# Reading the interface of a minibinder for a Micromonospora DUF664 protein

The surface this binder covers has two textures: helices that display histidines, arginines and tryptophans, and a long neighboring loop rich in nonpolar residues. It belongs to a DUF664 domain-containing protein from Micromonospora, and the 68-residue minibinder meets it mainly with its second and third helices and its tail.

Target sequence: MSLRTYAADEREMLLVFLQRQRDQVVCGVADFPEDARRVATPNGLTVPRLVCHLRDVERCWLRRWFAGEKDLAAFGLDTDDLGVPPTPDRVPLPELVEAYVAESRRCDEVVAAHGLDDVAANGRHTLRWILHHLVAETARHLGHLDLLREAAAGGPADGPVDGGATVITPAPAVRPRTGASPR

Starting binder: MEELLEEIKEIVEELVESGNPAALFGHIAEVQKLLQKNAPKDEKERKEYRELIKEVREFMEENLPDFF

This is the structural model for those sequences.
């Protein structure tokens, strides 16, 4: 048994783990009920907003900051022909997932064209650093998705009977400090 | 357009000053709602509005990379 069979090189490991996280996001959203789309954490994270964010994370890091592509819509500010960005709150989940998957495929083309030691157009990060970051960032939000899915299901179906009751507190759909919100 | 831009900058600045990465989602949603609410119908105003959106993205890119 060779060491290579059990220890894929860093590039293979990064791409496999990133794709694993992406697949788990897609699967976790695929059966998420649309009527629970407003279930939110206290600070306003919802499943639609999470999927939109993950698309923007990949777009910003790989296309804007690494590859130096200009004039990309980001930060949840996509525009239509009228210059009005659609909010993820009103976009069906399958469309948000499709946009996320399409972005990941476009980002894979950037990654395929470069080596791990290539320095981003921003002059501050290698592709290696960015891929490690994307794995960590996607996995962090996958944990948030797991909790949102539990909240949408109406409670802890898998908790122990003796002390497993979990209070499910739907978060407000607005920013966590409403006094700072625009009127 | 200047008042709208300043309101959006205040939302972004409040997010940054909060030091709370989880607040990103509510703050971005508020920016999006403001932009949708104030979307113009006139073609000249639409051109100015696209420039406003670009300015907002640039401001966010300067201030929010640590949230991504």
């Amino acid at each position: 048994m060779s060491l290579r069979t059990y220890a894929a090189d860093e590039r293979e490991m990064l791409l496999v783990f990133l794709q694993r996280q992406r697949d788990q996001v897609v699967c976790g959203v695929a059966d998420f009920p649309e009527d629970a789309r407003r279930v939110a954490t206290p600070n306003g994270l919802t499943v639609p907003r999470l999927v939109c964010h993950l698309r923007d994370v990949e777009r910003c890091w790989l296309r804007r900051w690494f590859a130096g592509e200009k004039d990309l819509a980001a930060f949840g500010l996509d525009t239509d022909d009228l210059g009005v960005p659609p909010t993820p709150d009103r976009v069906p989940l399958p469309e948000l997932v499709e946009a996320y998957v399409a972005e990941s495929r476009r980002c894979d083309e950037v990654v395929a064209a470069h080596g791990l030691d290539d320095v981003a157009a921003n002059g501050r990060h290698t592709l290696r650093w960015i891929l490690h970051h994307l794995v960590a960032e996607t996995a962090r939000h996958l944990g948030h998705l797991d909790l949102l899915r539990e909240a949408a299901a109406g409670g802890p179906a898998d908790g122990p009977v003796d002390g497993g009751a979990t209070v499910i507190t739907p978060a407000p759909a607005v920013r966590p400090r409403t006094g700072a919100s625009p009127r | 357009m200047e008042e709208l831009l300043e309101e959006i900058k205040e939302i972004v600045e409040e997010l940054v000053e909060s030091g709370n990465p989880a607040a990103l989602f509510g703050h971005i949603a508020e920016v999006q709602k403001l932009l949708q609410k104030n979307a113009p119908k006139d073609e000249k105003e639409r051109k100015e509005y696209r420039e406003l959106i670009k300015e907002v993205r640039e401001f966010m890119e300067e201030n929010l990379p640590d949230f991504f």

All structures and outcomes here are computed, with each edit's effect inferred from how a model rates the predicted interface. Every mutant is made from, and compared with, the current lead, which at first is the starting binder.

## Along the binder's helices

With lysine 37 to serine, predicted affinity is maintained. Binder Lys37, in the second helix, only grazes target Arg183, and serine makes no lasting contact. There seems to be little to lose here, and the edit is not kept.

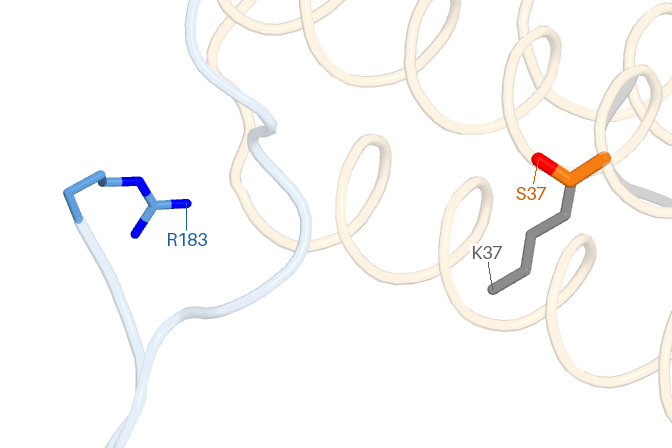
Lysine 37 to serine near target Arg183, with the old side chain gray, the new one orange and target residues blue. Each close-up shows one of several predicted models, with close polar atoms joined by dashes; the description keeps to bonds found in a majority of the models.

The mutant combining histidine 27 to aspartate and methionine 60 to leucine is expected to bind more weakly. In the second helix, position 27 gives up target Arg175 and merely brushes Arg183. In the third, Met60 lies against target Phe75 and Leu77, whereas the shorter leucine reaches only Phe75. Either loss could matter.

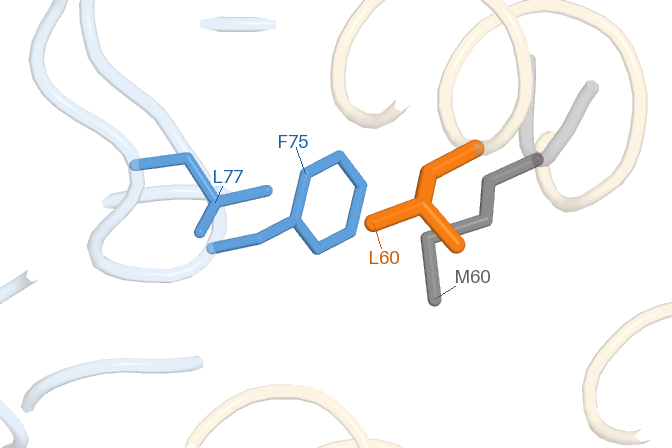
Methionine 60 to leucine, with target Phe75 and Leu77.

After glutamine 36 to phenylalanine and arginine 57 to leucine, modelled binding moves upward. Phe36 trades the glutamine's hydrogen bonds for packing against target Val84 and Arg90. In the third helix, Arg57 touches target Ala73 and Leu77, while leucine nestles among Arg64, Ala74, Phe75 and Leu77. Both edits bring nonpolar surface to a greasy loop, though their shares cannot be separated. This mutant becomes the current lead.

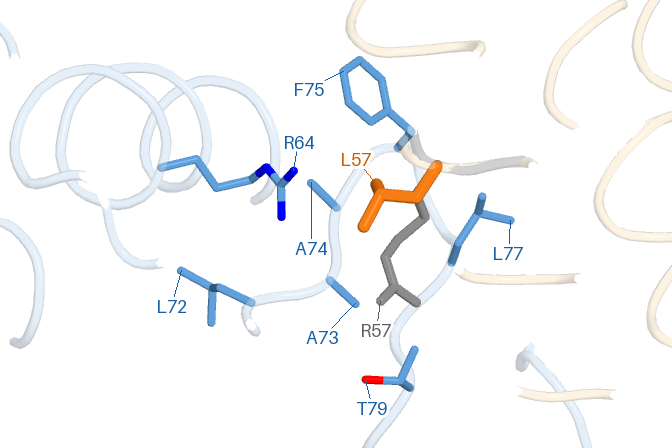
Arginine 57 to leucine among target Arg64, Ala73, Ala74, Phe75 and Leu77.

Proline 65 to tryptophan neither helps nor hurts predicted binding. At the end of the third helix, the new ring keeps the proline's contact with target Trp65 and adds Trp61. However, binder Met60 loses target Leu77, so gains and losses may cancel. Proline stays.

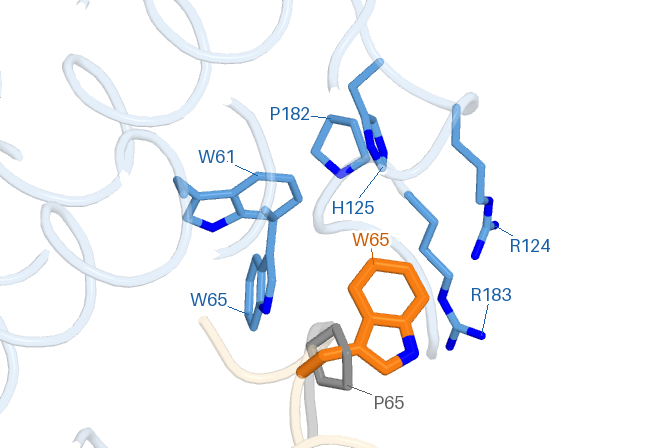
Proline 65 to tryptophan beside the target's Trp61 and Trp65.

With glutamate 14 to proline and tyrosine 49 to glutamine, predicted affinity falls sharply. Position 14 has no steady target contact either way, and position 49 just shifts a glancing touch from target Gly83 to Thr79. The damage may be internal, since proline tends to break helices and here lands within the first.

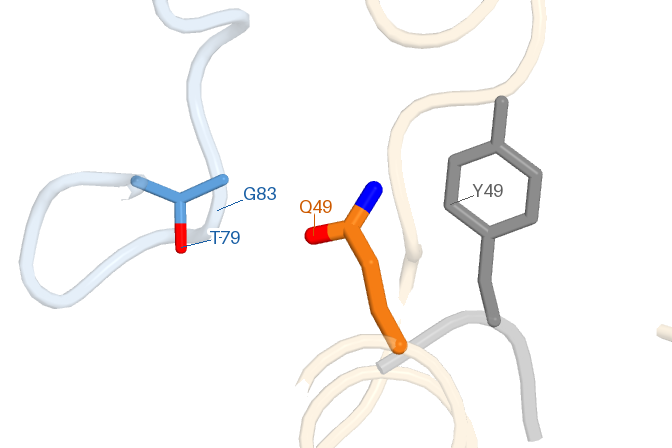
Tyrosine 49 to glutamine near target Thr79 and Gly83.

## The tail and the flanks

One would expect phenylalanine 68 to leucine to weaken binding. The binder's last residue rests its ring against target His53, Asp56, Val57 and Phe75. Leucine picks up Cys60 and Trp65 but loses His53, Asp56 and a backbone hydrogen bond with Trp61. This pocket appears to prefer a broad, flat ring.

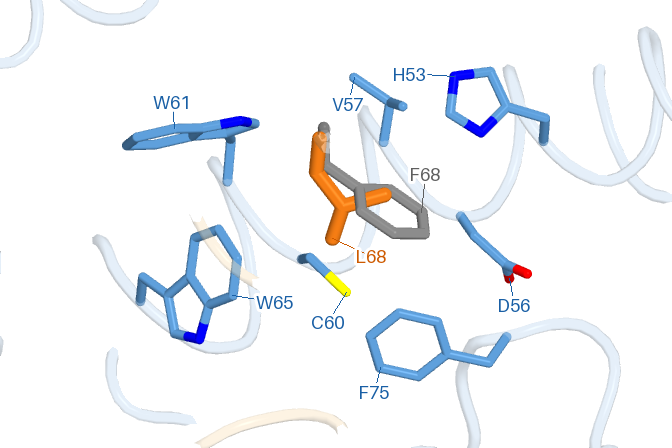
Phenylalanine 68 to leucine among target His53, Asp56, Val57, Cys60 and Phe75.

Per the model, phenylalanine 36 to lysine moves binding downward. Lysine still reaches target Val84, but puts a positive charge beside Arg90, where the ring had rested. Repulsion and lost packing are both plausible causes.

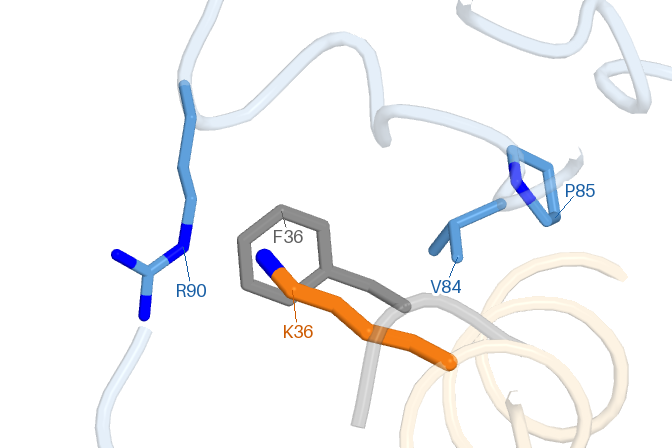
Phenylalanine 36 to lysine, with target Val84, Pro85 and Arg90.

Together, glutamate 14 to lysine and histidine 27 to aspartate hurt predicted binding. Neither position holds the target steadily before or after, so contacts do not explain the result. Asp27 appears in both this mutant and an earlier weaker one, but never alone.

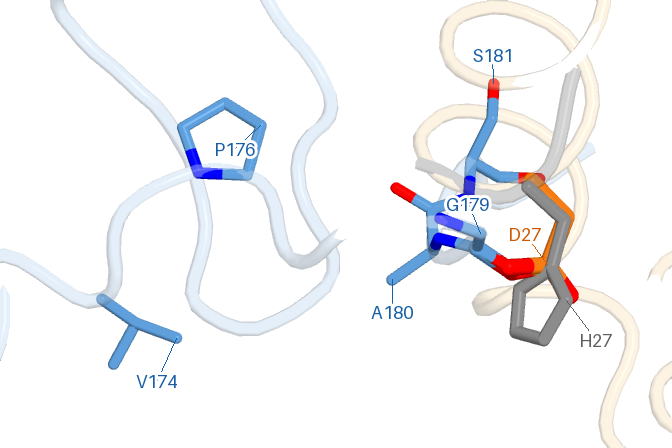
Histidine 27 to aspartate near target Val174, Pro176 and Ser181.

With alanine 39 to glycine and leucine 64 to arginine, predicted affinity decreases steeply. Ala39, in the turn after the second helix, loses target Val84. Position 64, late in the third helix, loses target Phe75, and the binder shifts. Flexible glycine and charged arginine both look like poor substitutes for nonpolar contacts.

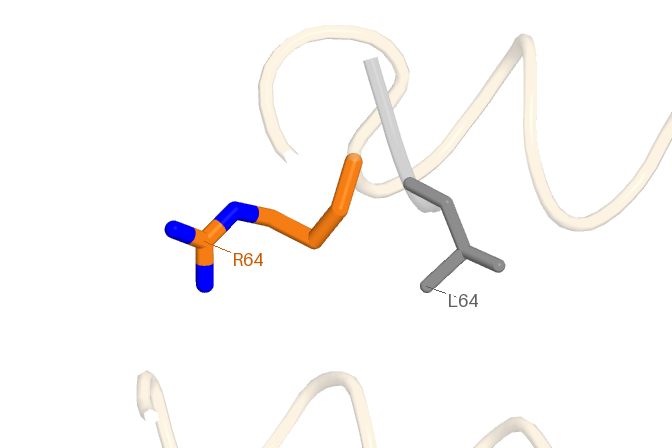
Leucine 64 to arginine, with the old binder laid onto the new pose and no target residue close enough to draw.

## Around the second helix

The mutant with glutamate 14 to tryptophan and glutamate 30 to tryptophan is expected to bind far more weakly. Binder Trp14 newly reaches target Arg175 and Ser181, while Trp30 finds no stable partner. Meanwhile, binder Leu35 loses target Pro85 and Met60 loses Leu77. Peripheral bulk may be unsettling the main interface.

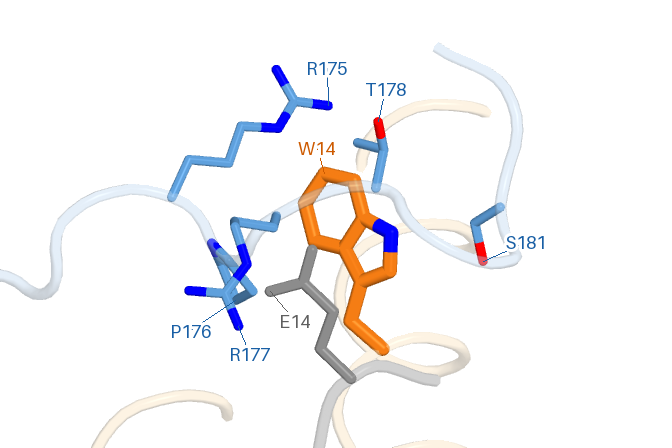
Glutamate 14 to tryptophan near target Arg175, Pro176 and Ser181.

After glutamate 14 to aspartate and leucine 35 to tyrosine, modelled binding drops a long way. Position 14 stays off the target. Tyr35 meets target Leu77 in place of Pro85, and the binder settles differently. The larger ring may fit poorly, although aspartate could also destabilize the first helix.

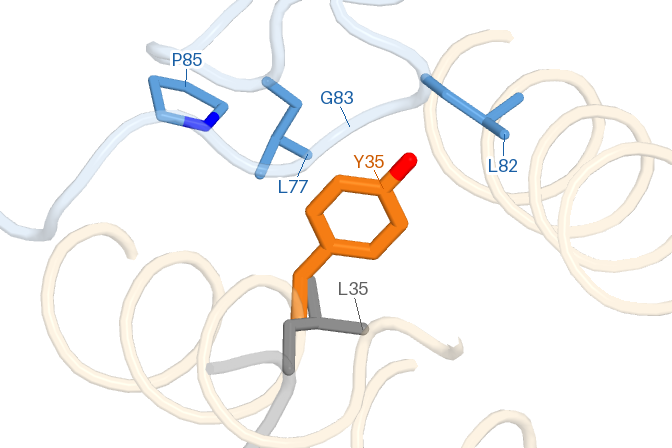
Leucine 35 to tyrosine, with target Leu77, Leu82 and Pro85.

Phenylalanine 25 to histidine makes no clear difference to predicted binding. Histidine retains target Leu45, His53 and His141, while letting go of Arg49. A smaller, more polar ring seems adequate in this partly polar spot, but the current lead keeps phenylalanine.

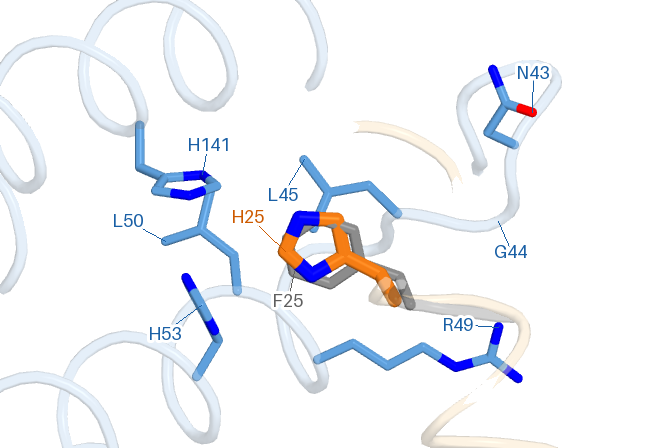
Phenylalanine 25 to histidine among target Leu45, Arg49, His53 and His141.

With lysine 33 to glutamate, predicted affinity holds steady. Binder Lys33 sits near the like charge of target Arg49, whereas glutamate forms a salt bridge with Arg90. That looks favorable, but water may screen these charges enough to blunt the benefit. The edit is not carried forward.

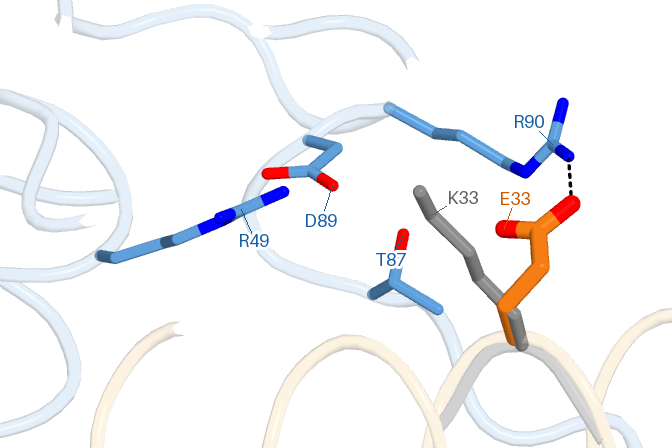
Lysine 33 to glutamate, with target Arg49 and Arg90.

## The third helix and the tail

One would expect leucine 57 to tyrosine to make binding much weaker. Tyrosine keeps target Arg64 and Ala74 and reaches Cys60, but abandons Phe75 and Leu77. Binder Gln32 also loses its hydrogen bond to the backbone of target Gly76. The rigid ring is probably too bulky to sit snugly against this loop.

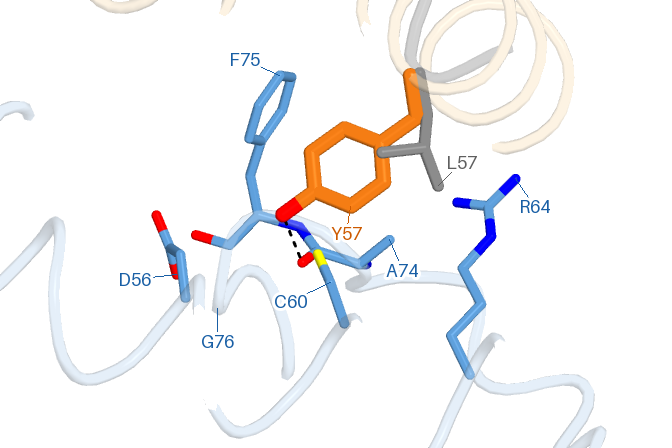
Leucine 57 to tyrosine near target Cys60, Arg64, Ala74 and Phe75, with the old binder laid onto the new pose.

Per the model, leucine 64 to phenylalanine sends binding sharply downward. Both side chains touch target Phe75, but binder Val56 and Met60 now lose target Leu77. The extra bulk may pry the third helix away from the loop.

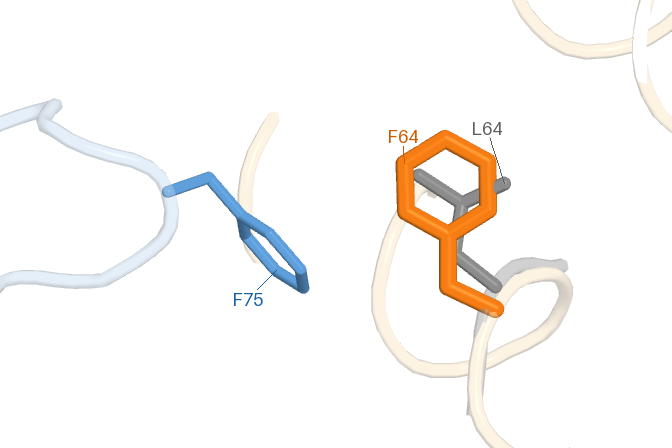
Leucine 64 to phenylalanine beside target Phe75.

Glutamate 61 to phenylalanine helps predicted binding. Binder Glu61 forms a salt bridge with target Arg64 and a hydrogen bond with Trp65. Phenylalanine gives up the charge pairing but lies against Cys60, Arg64, Trp65, Ala74 and Phe75, with a backbone hydrogen bond to Trp65. Filling this largely nonpolar hollow seems worth more than the salt bridge, and the mutant becomes the current lead.

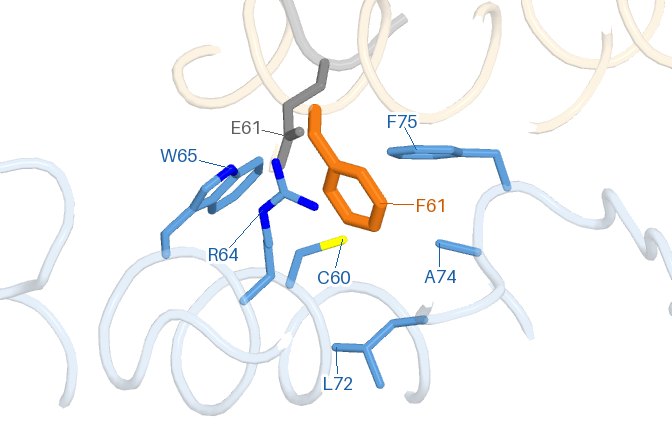
Glutamate 61 to phenylalanine among target Cys60, Arg64, Trp65, Ala74 and Phe75.

With phenylalanine 68 to tyrosine, predicted affinity increases. The ring keeps the same target neighbors and the same backbone hydrogen bonds, with Trp61 and His133. Farther off, binder Gln32 gains contact with target Gly76 and Leu77. The hydroxyl may suit the polar His53 and Asp56, though no new hydrogen bond appears to confirm it. Tyr68 joins the current lead.

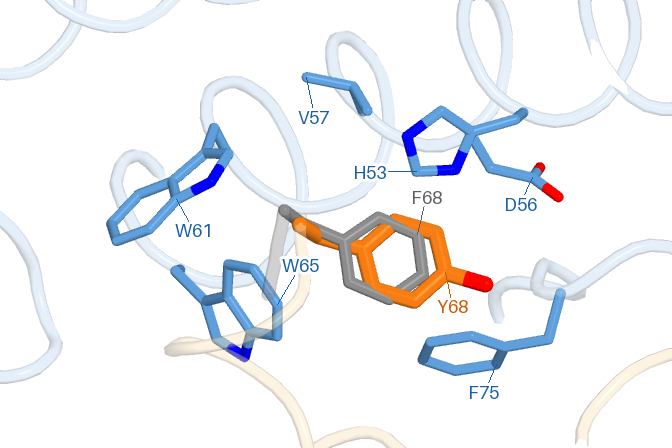
Phenylalanine 68 to tyrosine among target His53, Asp56, Val57, Trp65 and Phe75.

The leucine 57 to asparagine mutant is expected to bind about as tightly as the current lead. Asparagine loses target Phe75 but keeps Ala73 and Leu77, and hydrogen bonds to the backbone of Ala74. Given the tyrosine result, fit may matter more here than greasiness. Leucine stays.

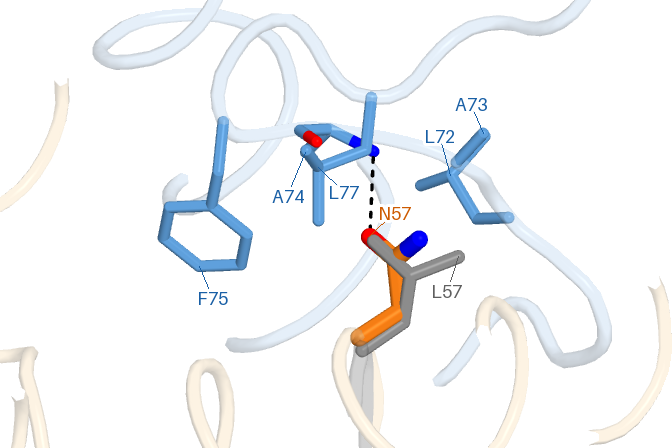
Leucine 57 to asparagine, with target Ala73, Ala74, Phe75 and Leu77.

## What this surface asks of a binder

The best design overall carries glutamine 36 to phenylalanine, arginine 57 to leucine, glutamate 61 to phenylalanine and phenylalanine 68 to tyrosine. It is predicted to bind far better than the starting binder, with a confidently modelled interface.

Final binder: MEELLEEIKEIVEELVESGNPAALFGHIAEVQKLLFKNAPKDEKERKEYRELIKEVLEFMFENLPDFY

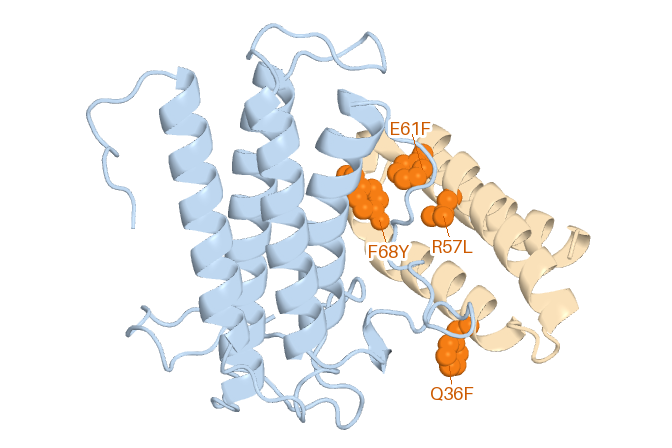
The whole final complex, with the target pale blue, the binder pale orange and side chains that differ from the start as orange spheres.

The predictions favor aromatic rings at three binder positions: phenylalanine at 36 against target Val84 and Arg90, phenylalanine at 61 beside target Trp65 and Phe75, and tyrosine at 68 by target His53 and Asp56. Around target Phe75 they otherwise favor moderate size, with leucine or asparagine at binder position 57 and leucine at 64. Position 25 accepts either phenylalanine or histidine, while the substitutions tried at 33, 37 and 65 bring no clear gain.

They disfavor tyrosine at 57, phenylalanine at 64, leucine at 68 and a positive charge at 36. Met60, Leu35 and Ala39 are also worth preserving, though the evidence comes only from paired edits. In the model, this target rewards rings where it has room for them and compact side chains where the binder presses close to its loop.